# Editing a minibinder against a YlbF family regulator

The target is a YlbF family regulator from a Kiritimatiellia bacterium.

Target sequence: MKKELPIANHSPVLQKTAELCQTILEQPAYLRMRDDIMAFLQNEEARAQYEDLCTLQENLHRKQDEGAVISDEEMEAFEQAEALFLASPQAVPFIEAQQSMHEIESEIMEYVRRTFELGRVPQESDFEGGSCGEGCGCHG

Starting binder: SSRFRGLSPEEFARRLREFRENFDSLRMARAIRAQSRALREYGETDPEVLFRVYLAAYEASSPEDAAR

A model of the two together, with the target as the first chain:
């Protein structure tokens, strides 16, 4: 019988972290996000359209930083590239999946960061920008 | 030109900035280019490997570096 690498030999913290990672991988939302990103990355046309859009954006952004005037032709090219990309069936799911994956990672990292800052396990009221941020923690 | 008739340069600049900020598009653009290099320059076609190349490049970028 083969054994996996023994994470428990490192610390209880790492053991719980491995359990957290396993839980993330089992979430239906994670599997959907992964599938959406993979489907997009397999679509050569959609990738090319996104690369073109991003190239135009980078060029226009550089011109804005330099104070240069953006022509009507350049604005039209960007809008046309954006429309072409968004017409792909994988485009919106790809963007939303990336945002969702980033949000999951960010929430986990913020939870850990707040634990060190507070010296205790954070509660929902300890996170700024929540839906209850204006009054949830103040009326106790 | 037909889609942009009536937009001022300031309105277009705002829309361009909103596109970048709403979709973190600069980081995503860097990540797409990294996976495109793996595909085009190194012949990688395994979707899971391409996904991991994309994700690794996205995670390596910072929003500040991408905005430069």
């Amino acid at each position: 019988m083969k054994k996996e690498l023994p994470i428990a030999n490192h610390s209880p913290v790492l053991q719980k972290t491995a359990e957290l990672c396993q839980t993330i991988l089992e979430q239906p939302a994670y599997l959907r996000m992964r599938d959406d990103i993979m489907a997009f990355l397999q679509n050569e046309e959609a990738r090319a359209q996104y690369e073109d859009l991003c190239t135009l954006q980078e060029n226009l952004h550089r011109k804005q930083d330099e104070g240069a005037v953006i022509s009507d032709e350049e604005m039209e090219a960007f809008e046309q590239a954006e429309a072409l990309f968004l017409a792909s069936p994988q485009a919106v799911p790809f963007i939303e999946a990336q945002q969702s994956m980033h949000e999951i990672e960010s929430e986990i990292m913020e939870y850990v960061r707040r634990t060190f800052e507070l010296g205790r396990v954070p509660q929902e009221s300890d996170f700024e920008g929540g839906s209850c941020g204006e009054g949830c923690g103040c009326h106790g | 030109s037909s889609r942009f008739r009536g937009l001022s340069p300031e309105e277009f600049a705002r829309r361009l900035r909103e596109f970048r900020e709403n979709f973190d598009s600069l980081r995503m653009a860097r990540a797409i280019r990294a996976q495109s290099r793996a595909l085009r320059e190194y012949g990688e076609t395994d979707p899971e490997v391409l996904f991991r190349v994309y994700l690794a490049a996205y995670e390596a970028s910072s929003p500040e570096d991408a905005a430069r």

Every structure and effect on binding here is computed, not measured.

## Helix 1 and neighboring loops

Problem: Binder Arg3 grazes target Glu79, Leu16 and Phe19 share target Gln57 and Phe78, and Arg20 hydrogen-bonds to target His61. What would you expect from R3K+L16H+F19Y+R20T?

Solution: Probably weaker binding, with no reliable pose. Added polarity may suit this largely greasy patch poorly.

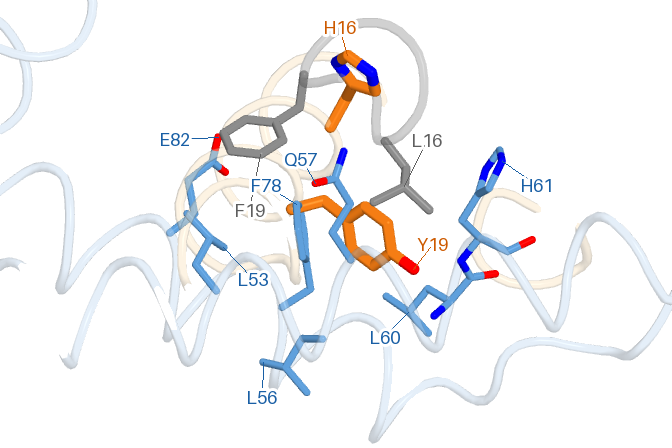
L16H+F19Y overlaid on the earlier pose near target Leu60 and Phe78, with old side chains gray, new ones orange and target residues blue. Here and below, any dashes link polar atoms that lie close in one sampled model; the text counts only contacts that most of the models share.

Problem: Binder Phe19 touches target Leu53, Gln57 and Phe78, while Pro47 meets target Gln42. Sort F19Y+P47A: stronger, weaker or unchanged?

Solution: Predicted weaker, with uncertain placement. Burying a hydroxyl could be costly, though the proline's loss may also matter.

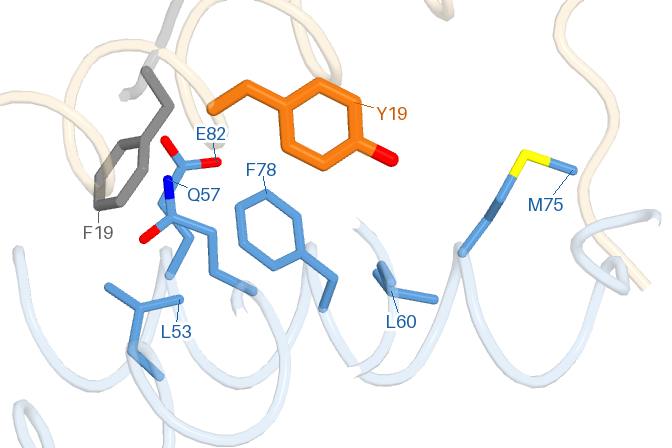
F19Y overlaid on the earlier pose near target Leu53 and Phe78.

Problem: Binder Ser25 hydrogen-bonds to target Gln57, and Leu50 brushes target Leu41. Which way does binding move with S25A+L50F?

Solution: Downward, in a prediction that yields no dependable complex. Alanine cannot make serine's side-chain bond, one possible cause.

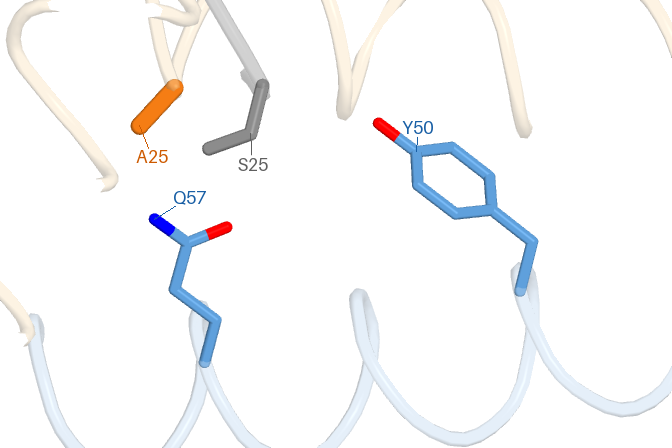
S25A overlaid on the earlier pose near target Tyr50 and Gln57.

## Helices 2 and 3

Problem: Binder Pro47 and Tyr58 rest against target Gln42 and Gln98, respectively. Is P47L+Y58K deleterious?

Solution: Yes, predicted binding falls. With the pose unresolved, contacts cannot say why.

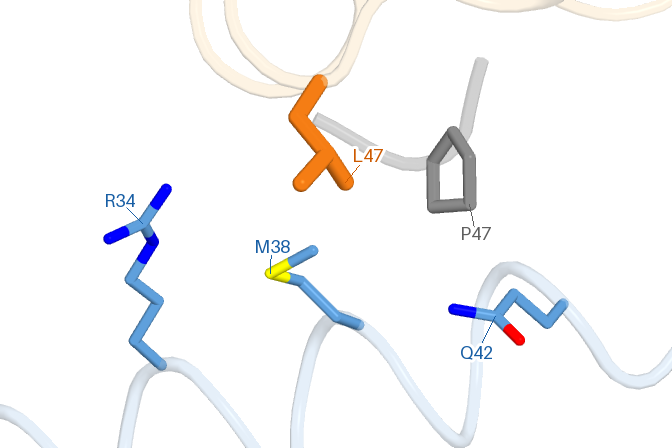
P47L overlaid on the earlier pose near target Met38 and Gln42.

Problem: Binder Arg40 has no lasting contact, and Leu55 meets target Met101. What's R40E+L55E likely to do?

Solution: Likely diminish binding, and docking is uncertain. Binder Glu55 would bring negative charge near target Glu105, perhaps causing repulsion.

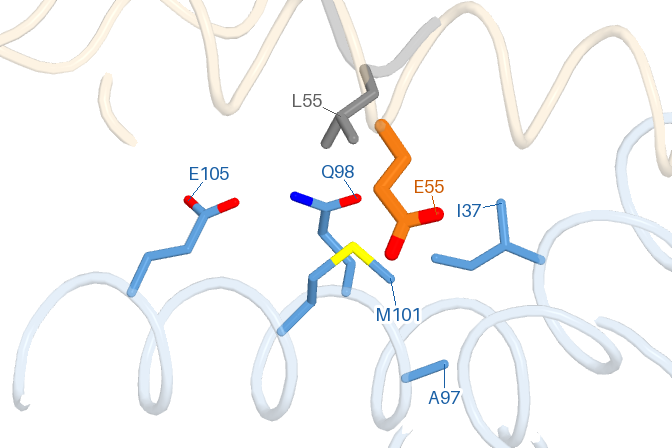
L55E overlaid on the earlier pose near target Met101 and Glu105.

Problem: Binder Gln35 touches target Leu41, while Glu59 lies near the like-charged target Glu105. What would you expect from Q35Y+E59Y?

Solution: Probably stronger binding, and this candidate becomes the incumbent. Binder Tyr35 lies against target Leu41 and Arg47 and hydrogen-bonds to the Leu41 backbone, while Tyr59 meets target Met101. Added packing and relieved repulsion could both contribute.

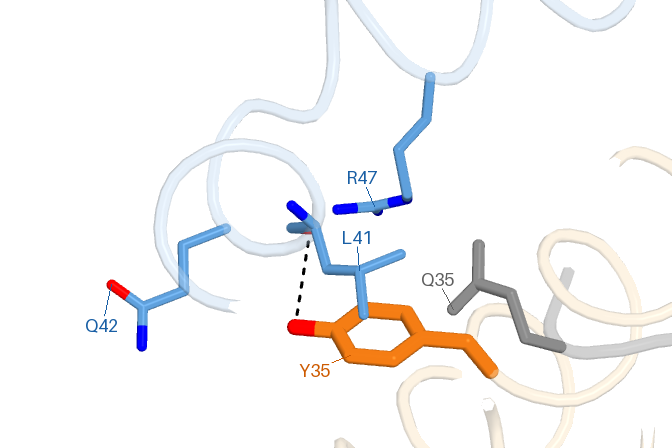
Q35Y beside target Leu41, Gln42 and Arg47.

Problem: Binder Tyr35 holds target Leu41 and Arg47, and Tyr58 touches target Gln98. Sort Y35L+Y58N: stronger, weaker or unchanged?

Solution: Predicted much weaker, without a trustworthy pose. Leucine lacks the reach and hydroxyl of binder Tyr35, although the second edit may share responsibility.

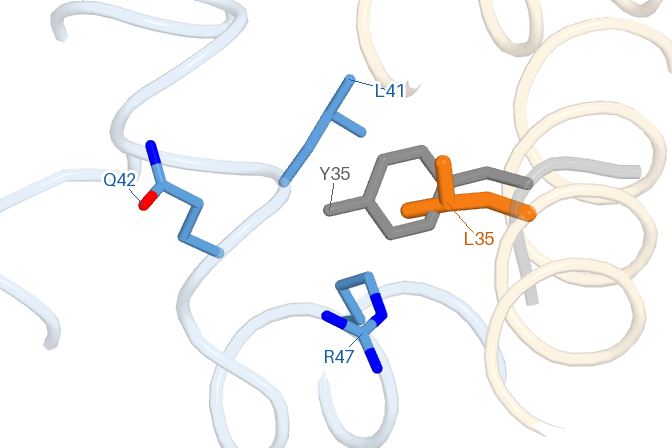
Y35L beside target Leu41 and Arg47.

## Aromatic side chains across the interface

Problem: Binder Phe12 nestles among target Leu60, Ile70, Met75 and Phe78. Phe23 touches target Ile95, Leu39 skims target Arg47, and Arg17 has no stable partner. Which way does binding move with F12Y+R17F+F23Y+L39R?

Solution: Downward, by prediction. Binder Tyr12 keeps only target Met75, Arg39 approaches the equally positive target Arg47, and Arg20 loses its bond to target His61. Any of these could hurt.

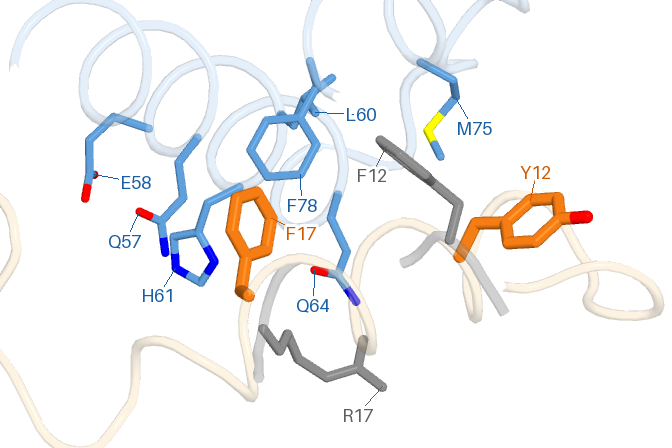
F12Y+R17F near target Leu60, His61 and Met75.

Problem: Binder Phe23 contacts target Ile95, and Tyr58 contacts target Gln98. Is F23A+Y58L deleterious?

Solution: No, it is predicted to be about neutral, and the incumbent stays. Both replacements make only glancing contact, suggesting that neither ring is essential in this design.

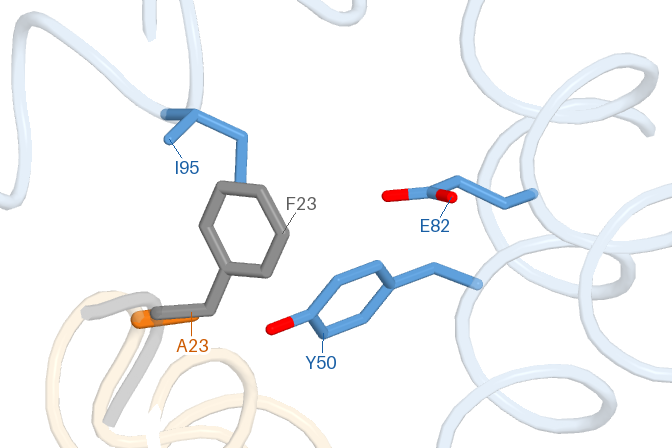
F23A near target Tyr50 and Ile95.

Problem: Binder Met28 and Tyr54 share target Phe94 and Gln98, with Tyr54 also reaching target Ile37 and Leu41. Leu55 now only grazes target Met101, and Arg15 lacks a steady partner. What's R15N+M28V+Y54L+L55F likely to do?

Solution: Likely diminish binding sharply, leaving no credible pose. Shorter side chains may underfill this hydrophobic patch, and leucine cannot replace the hydrogen bond from binder Tyr54 to target Gln98.

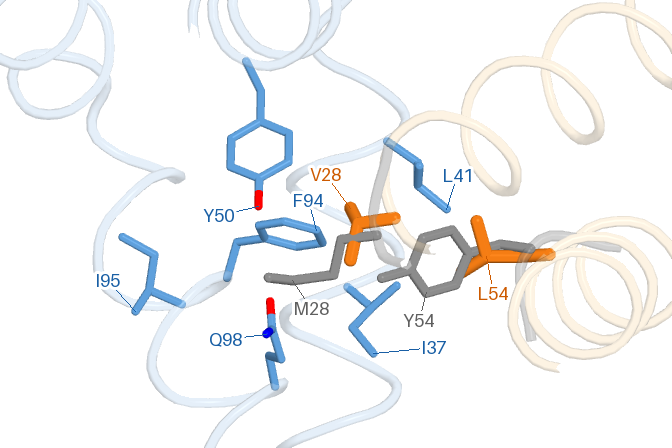
M28V+Y54L near target Ile37, Phe94 and Gln98.

## Where hydrophobic patches meet acidic residues

Problem: Binder Phe12 sits among target Leu60, Ile70, Met75 and Phe78, while loop residue Asp24 makes no lasting contact. What would you expect from F12K+D24Y?

Solution: Probably much stronger binding, giving a new incumbent. Binder Lys12 runs along target Met75, forms a salt bridge with Asp72 and hydrogen-bonds to the Ile70 backbone. Binder Tyr24 covers target Cys54, Gln57 and Glu58, hydrogen-bonding to the last. Both seem suited to these mixed surfaces, pairing a greasy body with a polar tip, but their effects cannot be separated.

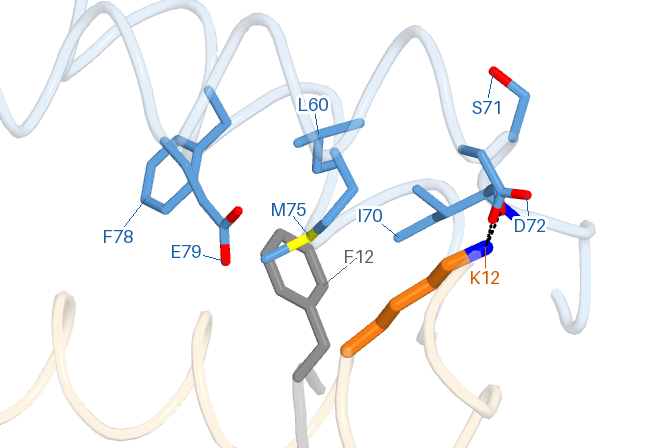
F12K beside target Ile70, Asp72 and Met75.

Problem: Binder Leu7 skims target Asp72, Met75 and Glu79, and Phe19 contacts target Leu53, Gln57, Phe78 and Glu82. Met28 and Tyr58 both meet target Gln98. Sort L7R+F19K+M28F+Y58S: stronger, weaker or unchanged?

Solution: Predicted much weaker. Binder Arg7 and Lys19 form salt bridges with target Glu79 and Glu82, but Lys19 gives up the ring's other partners and Ser58 loses contact. Exposed ion pairs may not repay the lost packing.

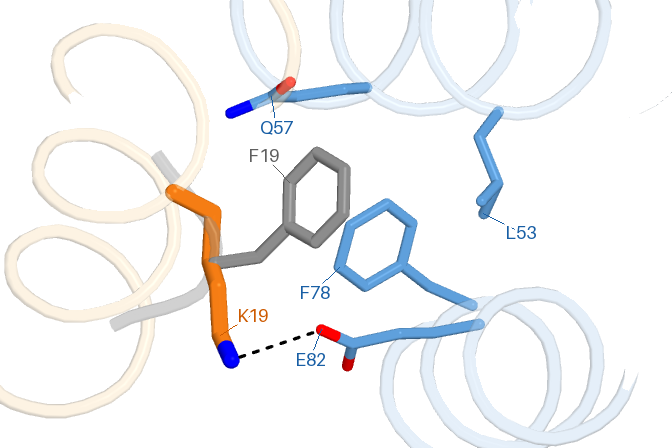
F19K near target Leu53, Phe78 and Glu82.

Problem: Binder Phe4 and Arg40 currently lack stable partners, Ala13 brushes target Gln64, and Ile32 contacts target Phe40, Arg47, Tyr50 and Glu51. Which way does binding move with F4W+A13N+I32V+R40H?

Solution: Upward, by prediction, and these edits join the incumbent. Binder Trp4 spreads over target Asp72, Met75 and Glu79, hydrogen-bonding to the last. Asn13 and His40 bond to target Gln64 and Glu44, while Val32 trades target Phe40 for Phe94. The gain may be shared among these contacts.

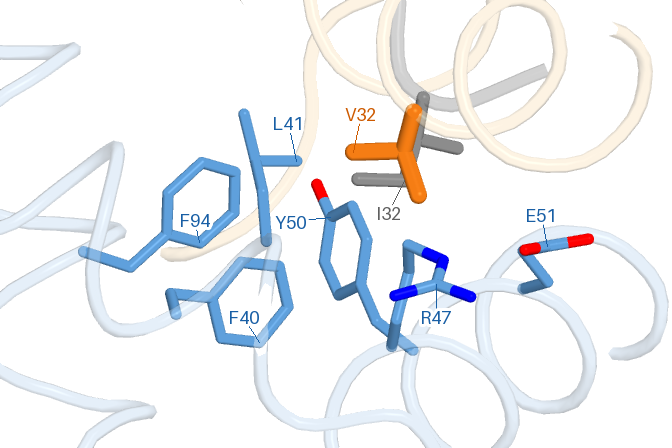
I32V among target Arg47, Tyr50, Glu51 and Phe94.

## The target's central helices

Problem: Binder Arg15 forms salt bridges with target Glu79 and Glu82, and Tyr24 covers target Cys54 and Glu58. Leu39 grazes target Glu44 and Arg47, and Glu48 grazes target Met38. Is R15Q+Y24E+L39A+E48D deleterious?

Solution: Yes, severely so in the model. Binder Gln15, Glu24 and Ala39 hold no steady contacts, though Asp48 pairs with target Arg34. Losing a positive charge and adding a negative one plausibly suits this acidic face badly.

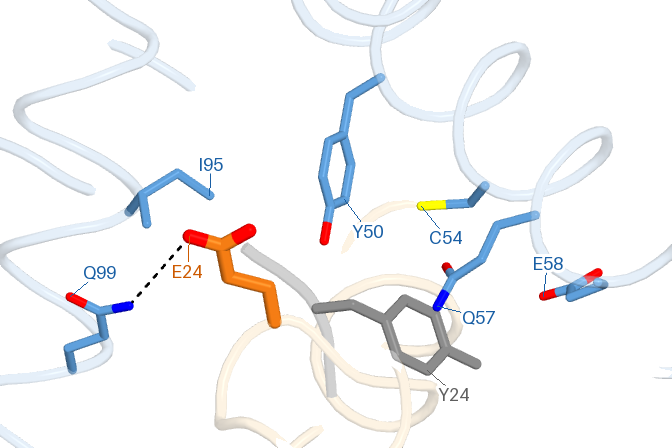
Y24E near target Cys54, Gln57 and Glu58.

Problem: Binder Leu16 and Phe19 flank target Phe78, Phe23 touches target Leu86 and Ile95, and Phe51 meets target Arg34, Ile37 and Met38. What's L16F+F19N+F23I+F51I likely to do?

Solution: Likely diminish binding greatly. Binder Phe16 and Ile51 keep their predecessors' partners, Ile23 shifts to target Phe85, and Asn19 makes only faint contact. Losing the Phe19 ring is again a suspect.

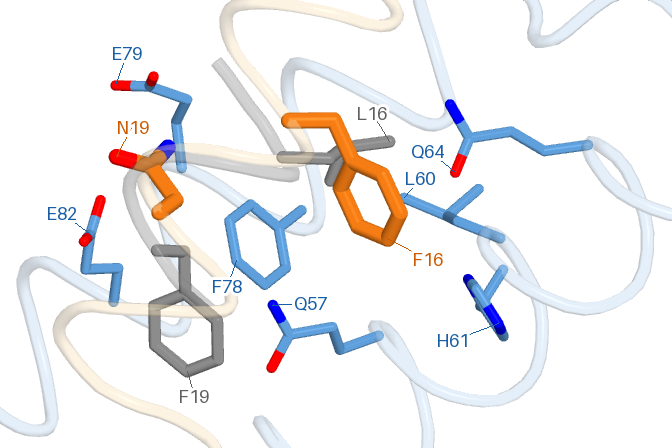
L16F+F19N near target Leu60, Phe78 and Glu82.

Problem: Binder Arg15 pairs with target Glu79 and Glu82, and Phe23 touches target Leu86 and Ile95. Val32 sits against target Tyr50 and Phe94, while Ser36 hydrogen-bonds to target Arg47 and Glu51. What would you expect from R15K+F23M+V32Y+S36G?

Solution: Probably much weaker binding. Binder Lys15 loses target Glu82, and Gly36 loses both bonds. Tyr32 bonds to target Glu51 but leaves Tyr50 and Phe94, perhaps because it is too bulky.

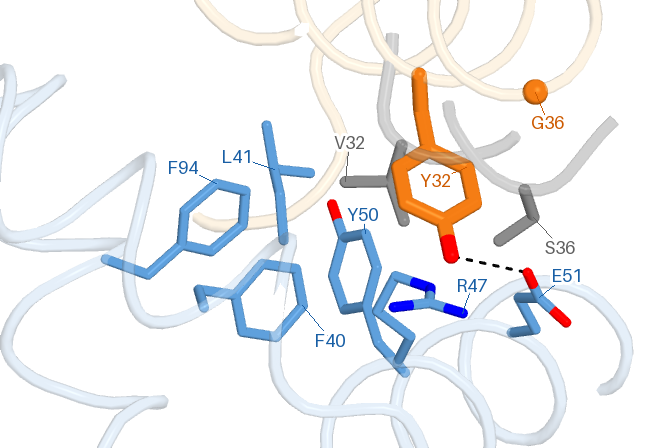
V32Y+S36G near target Arg47, Tyr50 and Glu51.

Problem: Binder Ser2 hydrogen-bonds to target Glu76, Glu21 skims target Gln99, and Asn22 makes a backbone hydrogen bond with it. Phe23 contacts target Tyr50, Leu86 and Ile95. Sort S2V+E21Y+N22V+F23L: stronger, weaker or unchanged?

Solution: Predicted much weaker. Binder Val2 loses its hydrogen bond, Val22 and Leu23 disengage, and Arg15 loses target Met75 and Glu79. Since alanine was tolerated at position 23 earlier, a wider shift seems likelier than ring loss alone.

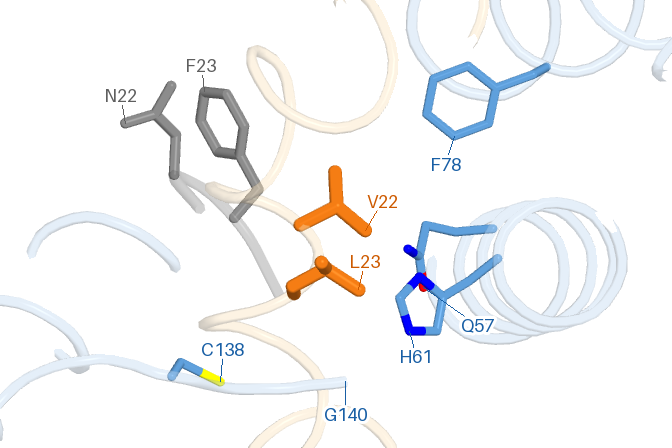
F23L+N22V near target Gln57, His61 and Phe78, with the old binder overlaid on the new pose.

## What this target wants

The best design carries Q35Y+E59Y, F12K+D24Y and F4W+A13N+I32V+R40H. It is predicted to bind far better than the start, with a confidently modelled interface.

Final binder: SSRWRGLSPEEKNRRLREFRENFYSLRMARAVRAYSRALHEYGETDPEVLFRVYLAAYYASSPEDAAR

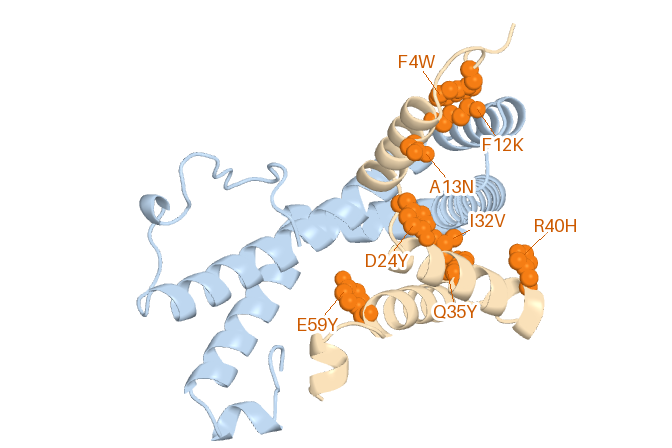
The final complex, with the target pale blue, the binder pale orange and changed side chains as orange spheres.

The predictions favor hydrophobic anchors: binder Leu16 and Phe19 against target Phe78, and Met28, Phe51 and Tyr54 along the patch running from target Ile37 to Phe94 and Ile95. A compact hydrophobic residue appears to suit binder position 32.

Around those anchors, they favor side chains that combine packing with polar bonds. Binder Trp4, Lys12 and Arg15 serve target Asp72, Glu79 and Glu82, and Tyr24 serves target Glu58. Binder Tyr35 covers target Leu41 and Arg47, while Asn13, Ser36 and His40 add hydrogen bonds.

The predictions disfavor polar replacements for binder Phe19, shortening Arg15 or Tyr54, and acids facing target Glu58 or Glu105. Every candidate combined several edits, so these preferences for individual positions remain inferences.